# A nanobody against a four-helix bundle copper-binding protein

A surface that mixes positive charges with exposed hydrophobic groups poses a double problem: a binder must cover the nonpolar side chains without stripping water from charges it cannot pair. This site, on a four-helix bundle copper-binding protein from Cytophagales, spreads that chemistry over helices and a C-terminal tail. All structures and binding effects here are computed estimates, which only experiments could confirm.

Target sequence: MKTETENNVIQTLNKCITACETCLTMSIQEGLPASLRDSVNLQRDCIDICALTARFISRSSANMRRIIKECIEICRKCAEECYKQSQEHYQLCGDICQECYQTCEKYLQKETAINSKWL

Starting nanobody: QVQLQESGGGLVQPGGSLRLSCIASGRTSEDFEYGWFRQVPGKERTFVSGILELTSYTYYVNSVKGRFTISRDRAKNTVYLQMNSLKPEDTAVYYCAAYDMSENTEYWGQGTQVTVSS

Residues are numbered sequentially along each chain, not by an antibody scheme. Substitutions are always in the nanobody, mainly in its binding loops, CDR1 to CDR3. Each variant is compared with the baseline, the best design so far, which stays unchanged unless a variant improves on it.

## Around the terminal tryptophan

The variant with p.Glu33Arg and p.Ala98Ser is predicted to bind more weakly. In the baseline, Glu33 of CDR1 lies against target Ser116 and Trp118, hydrogen bonding to Ser116 and the Lys117 backbone, while Ala98 of CDR3 only grazes Trp118. Arginine cannot accept hydrogen bonds as glutamate does, a possible cause, but the variant has no reliable pose to inspect.

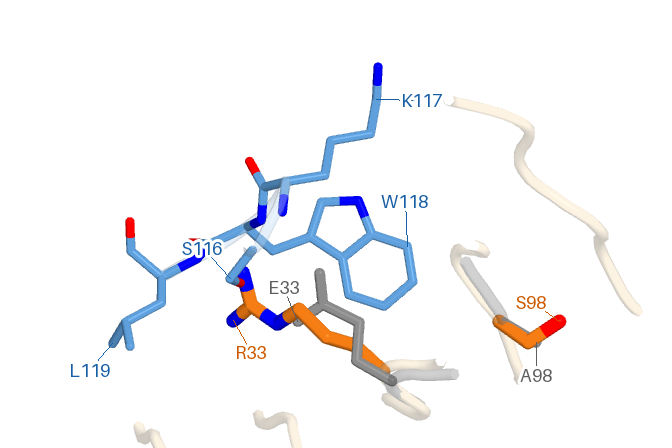
Overlay of p.Glu33Arg and p.Ala98Ser on the baseline pose near target Ser116 to Leu119, with old side chains gray, new ones orange and target residues blue. Only one of the repeated predictions is pictured each time, with dashes for its possible hydrogen bonds; a bond that most other predictions lack is treated as absent in the text.

Combining p.Tyr99Phe and p.Glu106Gln in CDR3 makes the modelled interaction much weaker. Tyr99 normally rests on target Lys117 and Trp118, and Glu106 forms a salt bridge with Lys117. A hydroxyl and a charge disappear together, and no dependable binding mode remains to show which matters more.

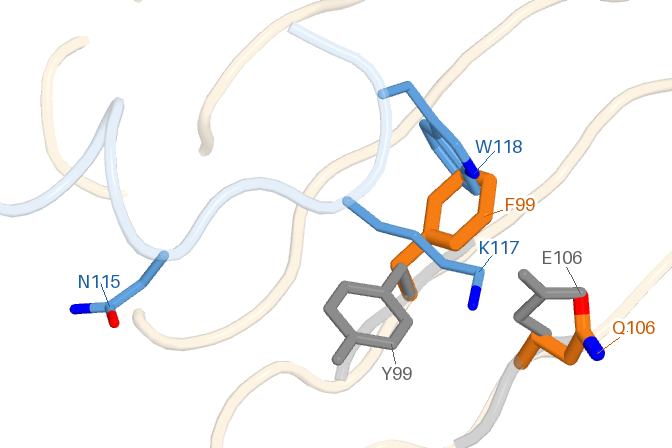
Overlay of p.Tyr99Phe and p.Glu106Gln on the baseline pose, with target Asn115, Lys117 and Trp118.

Together, p.Glu33Asn and p.Tyr99Asp are predicted to destabilize the complex severely. The pose becomes uncertain. Both side chains shorten, so Asn33 may miss glutamate's hydrogen-bond partners, while Asp99 may put a charge against target Trp118.

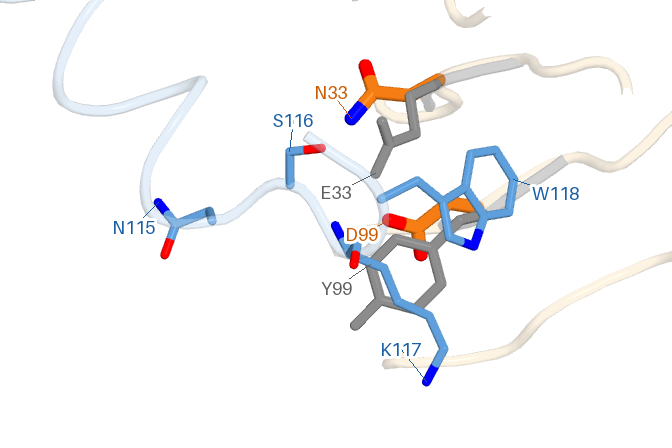
Overlay of p.Glu33Asn and p.Tyr99Asp on the baseline pose, with target Asn115 to Trp118.

With p.Gly35Glu and p.Tyr59Gly, the modelled interaction gets far weaker. Gly35 of CDR1 just reaches target Trp118, and Tyr59 of CDR2 covers Trp118 and Leu119. No convincing complex emerges, perhaps because one substitution crowds the tryptophan with a charge while the other removes its aromatic cover.

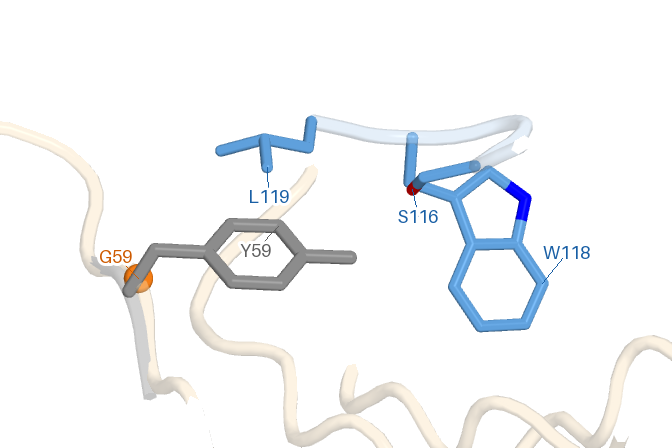
Overlay of p.Tyr59Gly on the baseline pose, with target Ser116, Trp118 and Leu119.

## The helical face and adjoining tail

The pair p.Tyr34Met and p.Leu54Ile is predicted to diminish binding sharply. Tyr34 of CDR1 has only marginal contact with target Trp118, whereas Leu54 of CDR2 sits among target Arg65, Lys69 and Leu108. Both replacements are hydrophobic, and without a trustworthy pose the loss is unexplained.

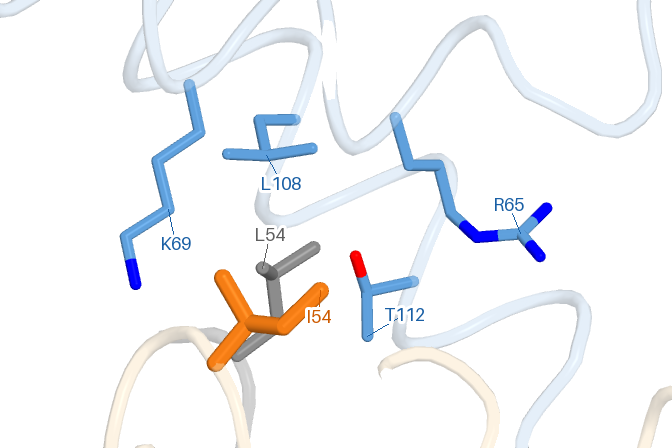
Overlay of p.Leu54Ile on the baseline pose, with target Arg65, Lys69, Leu108 and Thr112.

In CDR3, p.Met101Gln leaves predicted binding about the same. Methionine touches target Thr112, Asn115 and Ser116; the more polar glutamine keeps only Asn115. Binder Asp31 also loses its salt bridge to target Arg65, and Leu54 its contact with target Leu108. Lost contacts thus need not change the outcome, but the baseline keeps methionine.

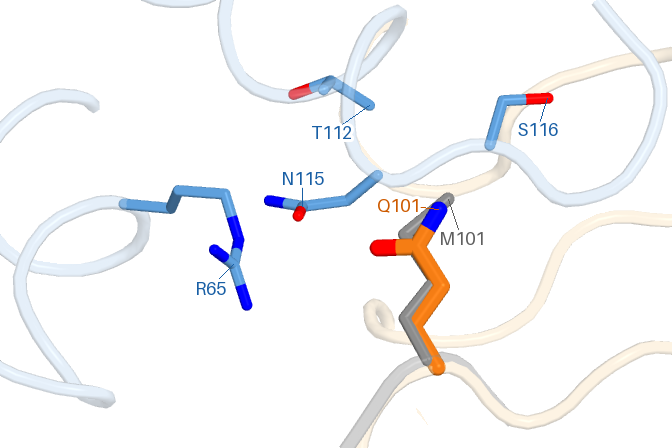
The p.Met101Gln substitution, with target Arg65, Thr112, Asn115 and Ser116.

A variant carrying p.Tyr34Leu and p.Thr55His is predicted to bind far more weakly. Thr55 of CDR2 originally leans on target Leu108, where a larger, polar ring might fit poorly. The complex cannot be placed with confidence, however, and the change at 34 may contribute.

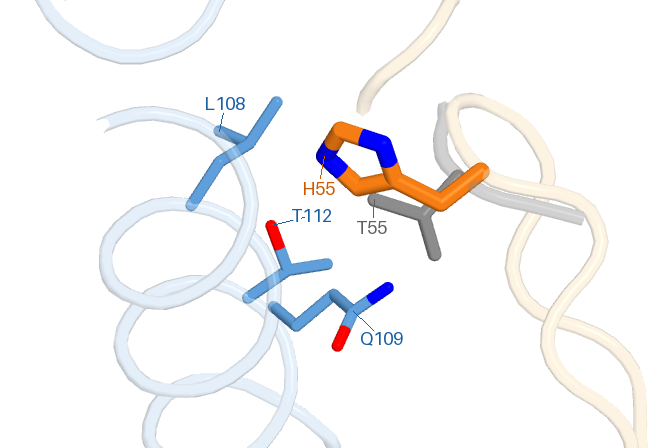
Overlay of p.Thr55His on the baseline pose, with target Leu108, Gln109 and Thr112.

On its own, p.Gly35Tyr is predicted to destabilize the complex greatly. Glycine skims target Trp118, while the tyrosine variant finds no settled pose. The likely inference is that the absence of a side chain leaves room for the target's indole ring.

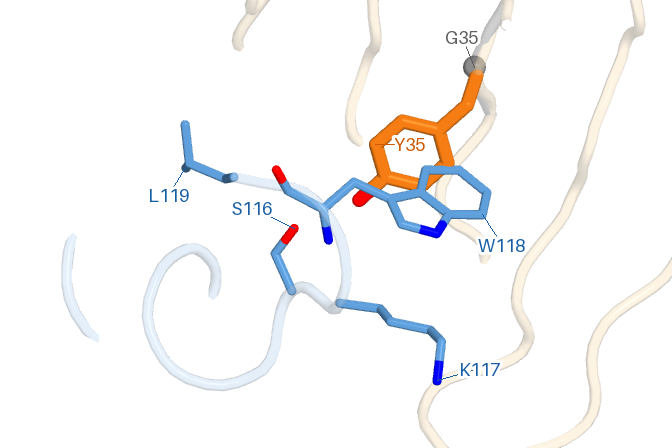
Overlay of p.Gly35Tyr on the baseline pose, with target Ser116 to Leu119.

The modelled interaction gets much weaker with p.Glu30Tyr and p.Leu54Trp. The first removes a CDR1 salt bridge to target Lys69, and the second puts a bulky ring where leucine meets that same lysine. Either could account for the lack of a credible pose.

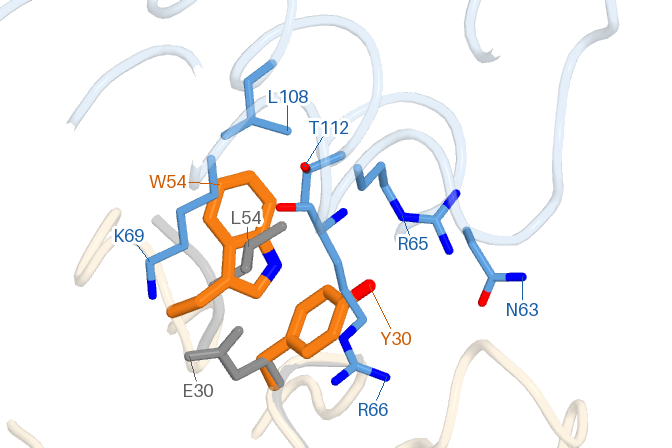
Overlay of p.Leu54Trp and p.Glu30Tyr on the baseline pose, with target Arg65, Arg66, Lys69, Leu108 and Thr112.

Pairing p.Tyr59Leu with p.Tyr99Phe is predicted to diminish binding. Both tyrosines flank target Trp118, and their replacements stay hydrophobic but give up both hydroxyls and one ring. Hydrophobicity alone seems insufficient, although the uncertain pose prevents a firmer reading.

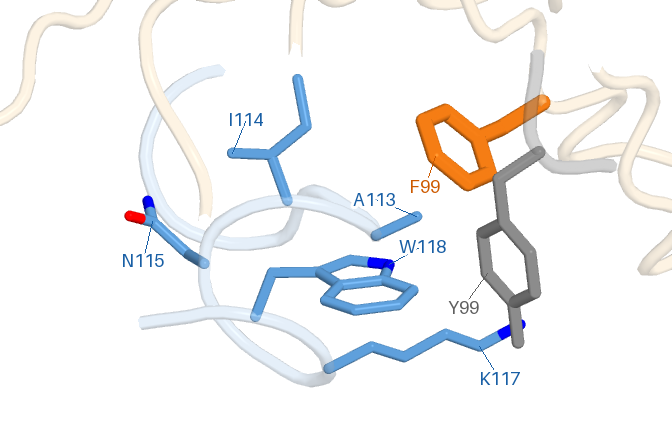
The p.Tyr99Phe substitution, with target Ala113 to Asn115, Lys117 and Trp118.

## CDR3 and the basic side chains

The variant combining p.Leu54Ile and p.Ser102Glu is predicted to bind more tightly. Ile54 keeps leucine's contacts with target Arg65, Lys69 and Leu108 and adds Thr112. Ser102 of CDR3 has no steady partner, but Glu102 forms a salt bridge with target Arg66. Either gain could help, and this variant becomes the baseline. Since p.Leu54Ile also appears in an unfavorable pair, its companion substitution evidently matters.

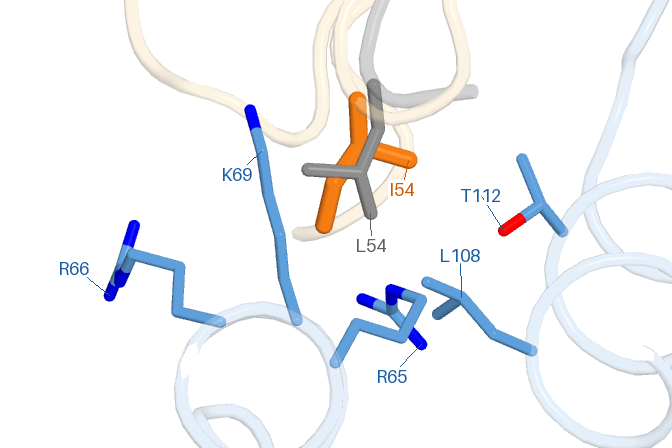
The p.Leu54Ile substitution, with target Arg65, Arg66, Lys69, Leu108 and Thr112.

Introducing p.Tyr99Ile makes the modelled interaction far weaker. Tyrosine's packing on target Lys117 and Trp118 gives way to an uncertain arrangement. A short, branched, nonpolar side chain may lack the reach or polar tip that suits these neighbors.

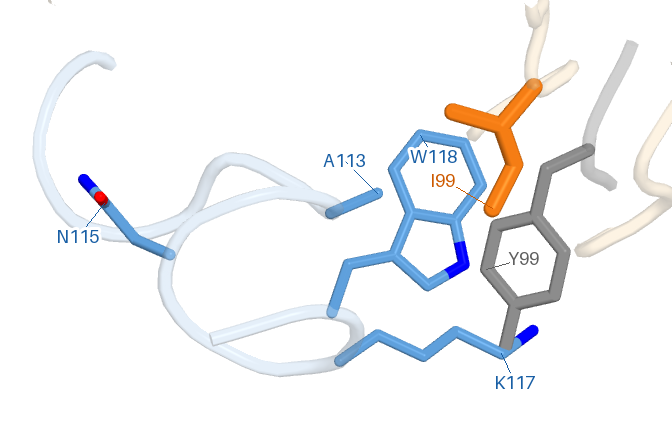
The p.Tyr99Ile substitution, with target Ala113, Asn115, Lys117 and Trp118.

The substitutions p.Gly35Arg and p.Glu102Gln are predicted to diminish binding drastically. Arginine would occupy the space beside target Trp118, and glutamine lacks the charge for the salt bridge to target Arg66. No reliable pose separates these effects, though crowding would agree with the other replacements of Gly35.

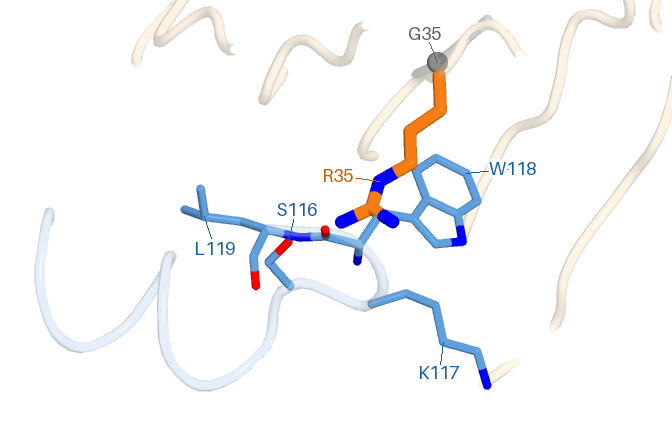
Overlay of p.Gly35Arg on the baseline pose, with target Ser116 to Leu119.

With p.Tyr99Gln, the modelled interaction is essentially unchanged. Glutamine still lies against target Lys117 and Trp118 and adds a hydrogen bond to Trp118. Binder Tyr59 and Glu106 gain hydrogen bonds to target Ser116 and Trp118, respectively. In exchange, binder Glu33 loses its bond to the Lys117 backbone, Met101 its packing on Thr112, and Glu106 its packing on Lys117. A ring therefore appears dispensable at 99 if the side chain is long, neutral and polar. The baseline retains tyrosine.

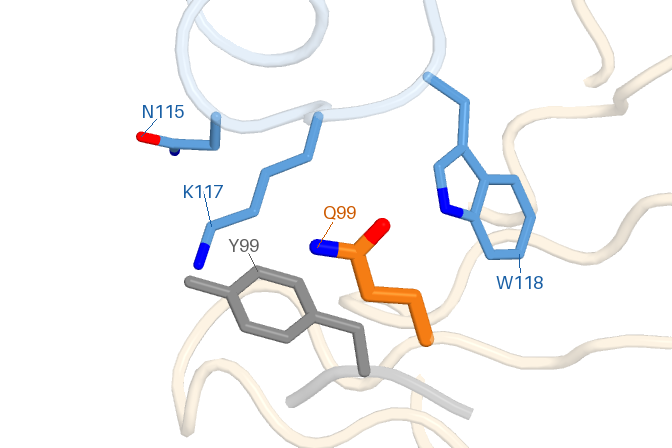
The p.Tyr99Gln substitution, with target Asn115, Lys117 and Trp118.

Made together, p.Met101Gln and p.Glu103Ser are predicted to destabilize the complex. Gln101 again keeps only target Asn115, and neither residue at 103 has a steady partner. Binder Thr55 gains contact with target Gln109, but Glu102 loses its salt bridge to target Arg66. That bridge is absent from the starting design, which might explain why p.Met101Gln is tolerated there; p.Glu103Ser could equally be responsible.

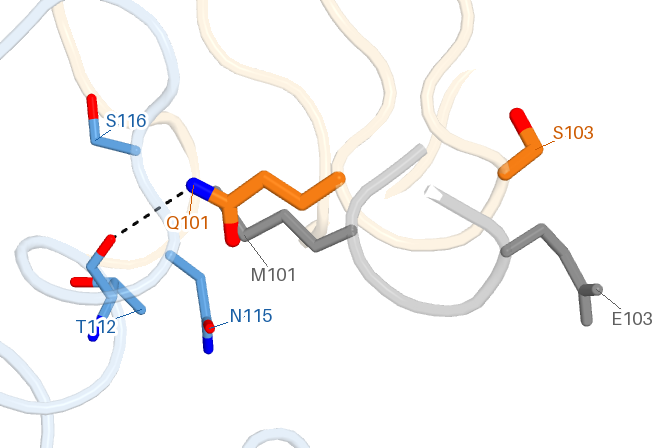
The p.Met101Gln and p.Glu103Ser substitutions, with target Thr112, Asn115 and Ser116.

## CDR1 and CDR2 across the site

The pair p.Tyr34Phe and p.Thr55Val is predicted to boost binding. Phe34, like tyrosine, only brushes target Trp118. Val55 swaps threonine's hydroxyl for a methyl group and extends its contact from target Leu108 to Gln109 and Thr112, while binder Met101 leaves target Ser116. Better nonpolar packing on the helix is plausible, though neither substitution is tested alone. Both enter the baseline.

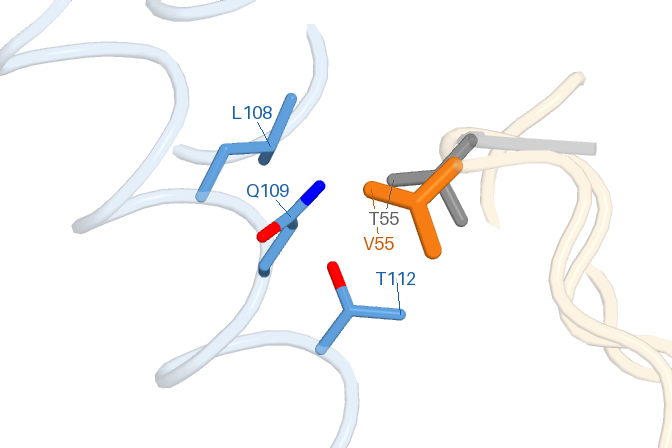
The p.Thr55Val substitution, with target Leu108, Gln109 and Thr112.

The modelled interaction gets stronger with p.Phe34Lys. Lysine makes the same glancing contact with target Trp118 as phenylalanine, so the contacts do not explain the gain. Lys34 is carried forward.

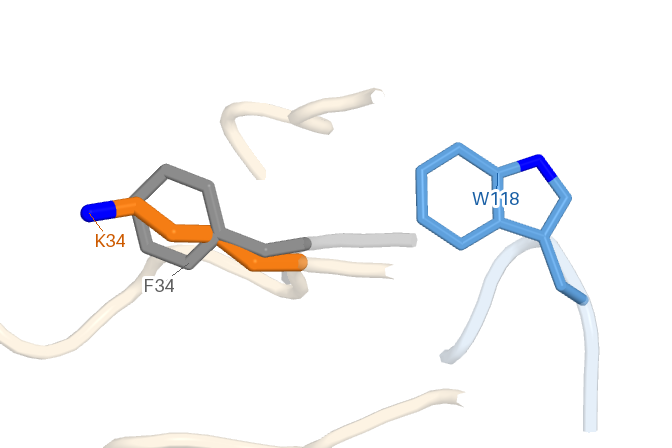
The p.Phe34Lys substitution, with target Trp118.

A variant with p.Glu33Phe and p.Tyr59Phe is predicted to bind much more weakly. Phe33 cannot reproduce glutamate's hydrogen bonds to target Ser116 and Lys117, and Phe59 drops a hydroxyl from the ring covering target Trp118 and Leu119. The pose is unresolved, but the result fits the other variants lacking Glu33.

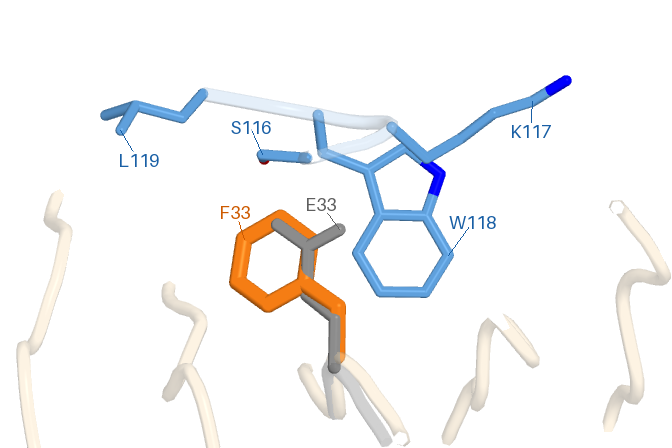
Overlay of p.Glu33Phe on the baseline pose, with target Ser116 to Leu119.

In CDR2, p.Leu52Phe is predicted to destabilize the complex strongly. Leucine touches target Thr112, and phenylalanine additionally reaches Ala113, Ser116 and Leu119. Yet binder Ile54 and Val55 both lose Thr112, and binder Tyr57 loses Leu119. The larger ring seems to gain its contacts by wedging its neighbors away.

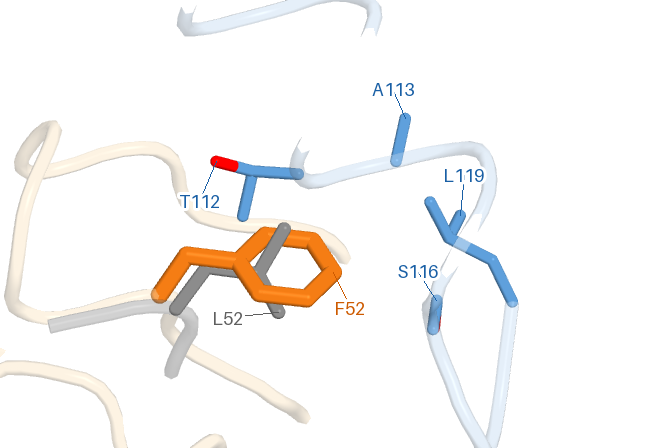
The p.Leu52Phe substitution, with target Thr112, Ala113, Ser116 and Leu119.

## What the site asks of a binder

The best design carries p.Tyr34Lys, p.Leu54Ile, p.Thr55Val and p.Ser102Glu. It is predicted to bind far more tightly than the starting nanobody, with moderate confidence in the modelled interface.

Final nanobody: QVQLQESGGGLVQPGGSLRLSCIASGRTSEDFEKGWFRQVPGKERTFVSGILEIVSYTYYVNSVKGRFTISRDRAKNTVYLQMNSLKPEDTAVYYCAAYDMEENTEYWGQGTQVTVSS

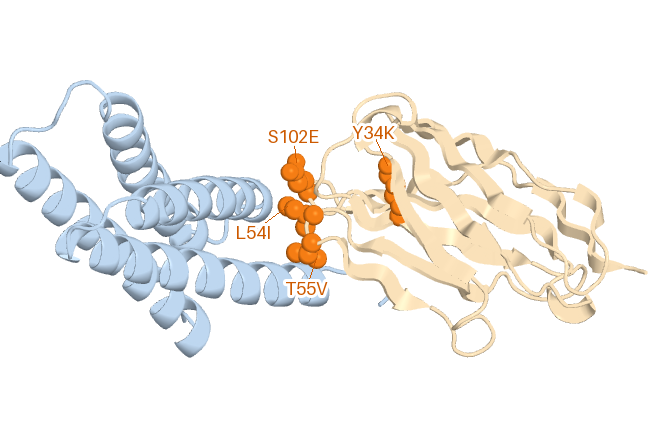
The final complex, with the target pale blue, the binder pale orange and side chains differing from the start as orange spheres.

At the target's tail, the predictions favor enclosing Trp118 with binder Phe37, Phe47, Tyr59, Ala97 and Tyr99, while Tyr57 and Tyr59 cover Leu119. Gly35 appears to supply the room, and Glu33 the hydrogen bonds. Binder position 99 accepts tyrosine or glutamine, and position 34 favors lysine over phenylalanine for reasons that remain unclear.

On the helices, the predictions favor compact aliphatic side chains, Leu52, Ile54 and Val55, gathered with Met101 around target Thr112. Acidic binder residues answer the target's positive charges: Glu30 pairs with Lys69, Asp31 with Arg65, Glu102 with Arg66, and Glu106 with Lys117.

The predictions argue most directly against tyrosine at binder position 35, phenylalanine at 52 and isoleucine at 99. On the less certain evidence of paired substitutions, they also discourage other side chains at 35, bulky rings at 54 or 55, replacing Glu33 or Tyr59, and removing the acids that form salt bridges.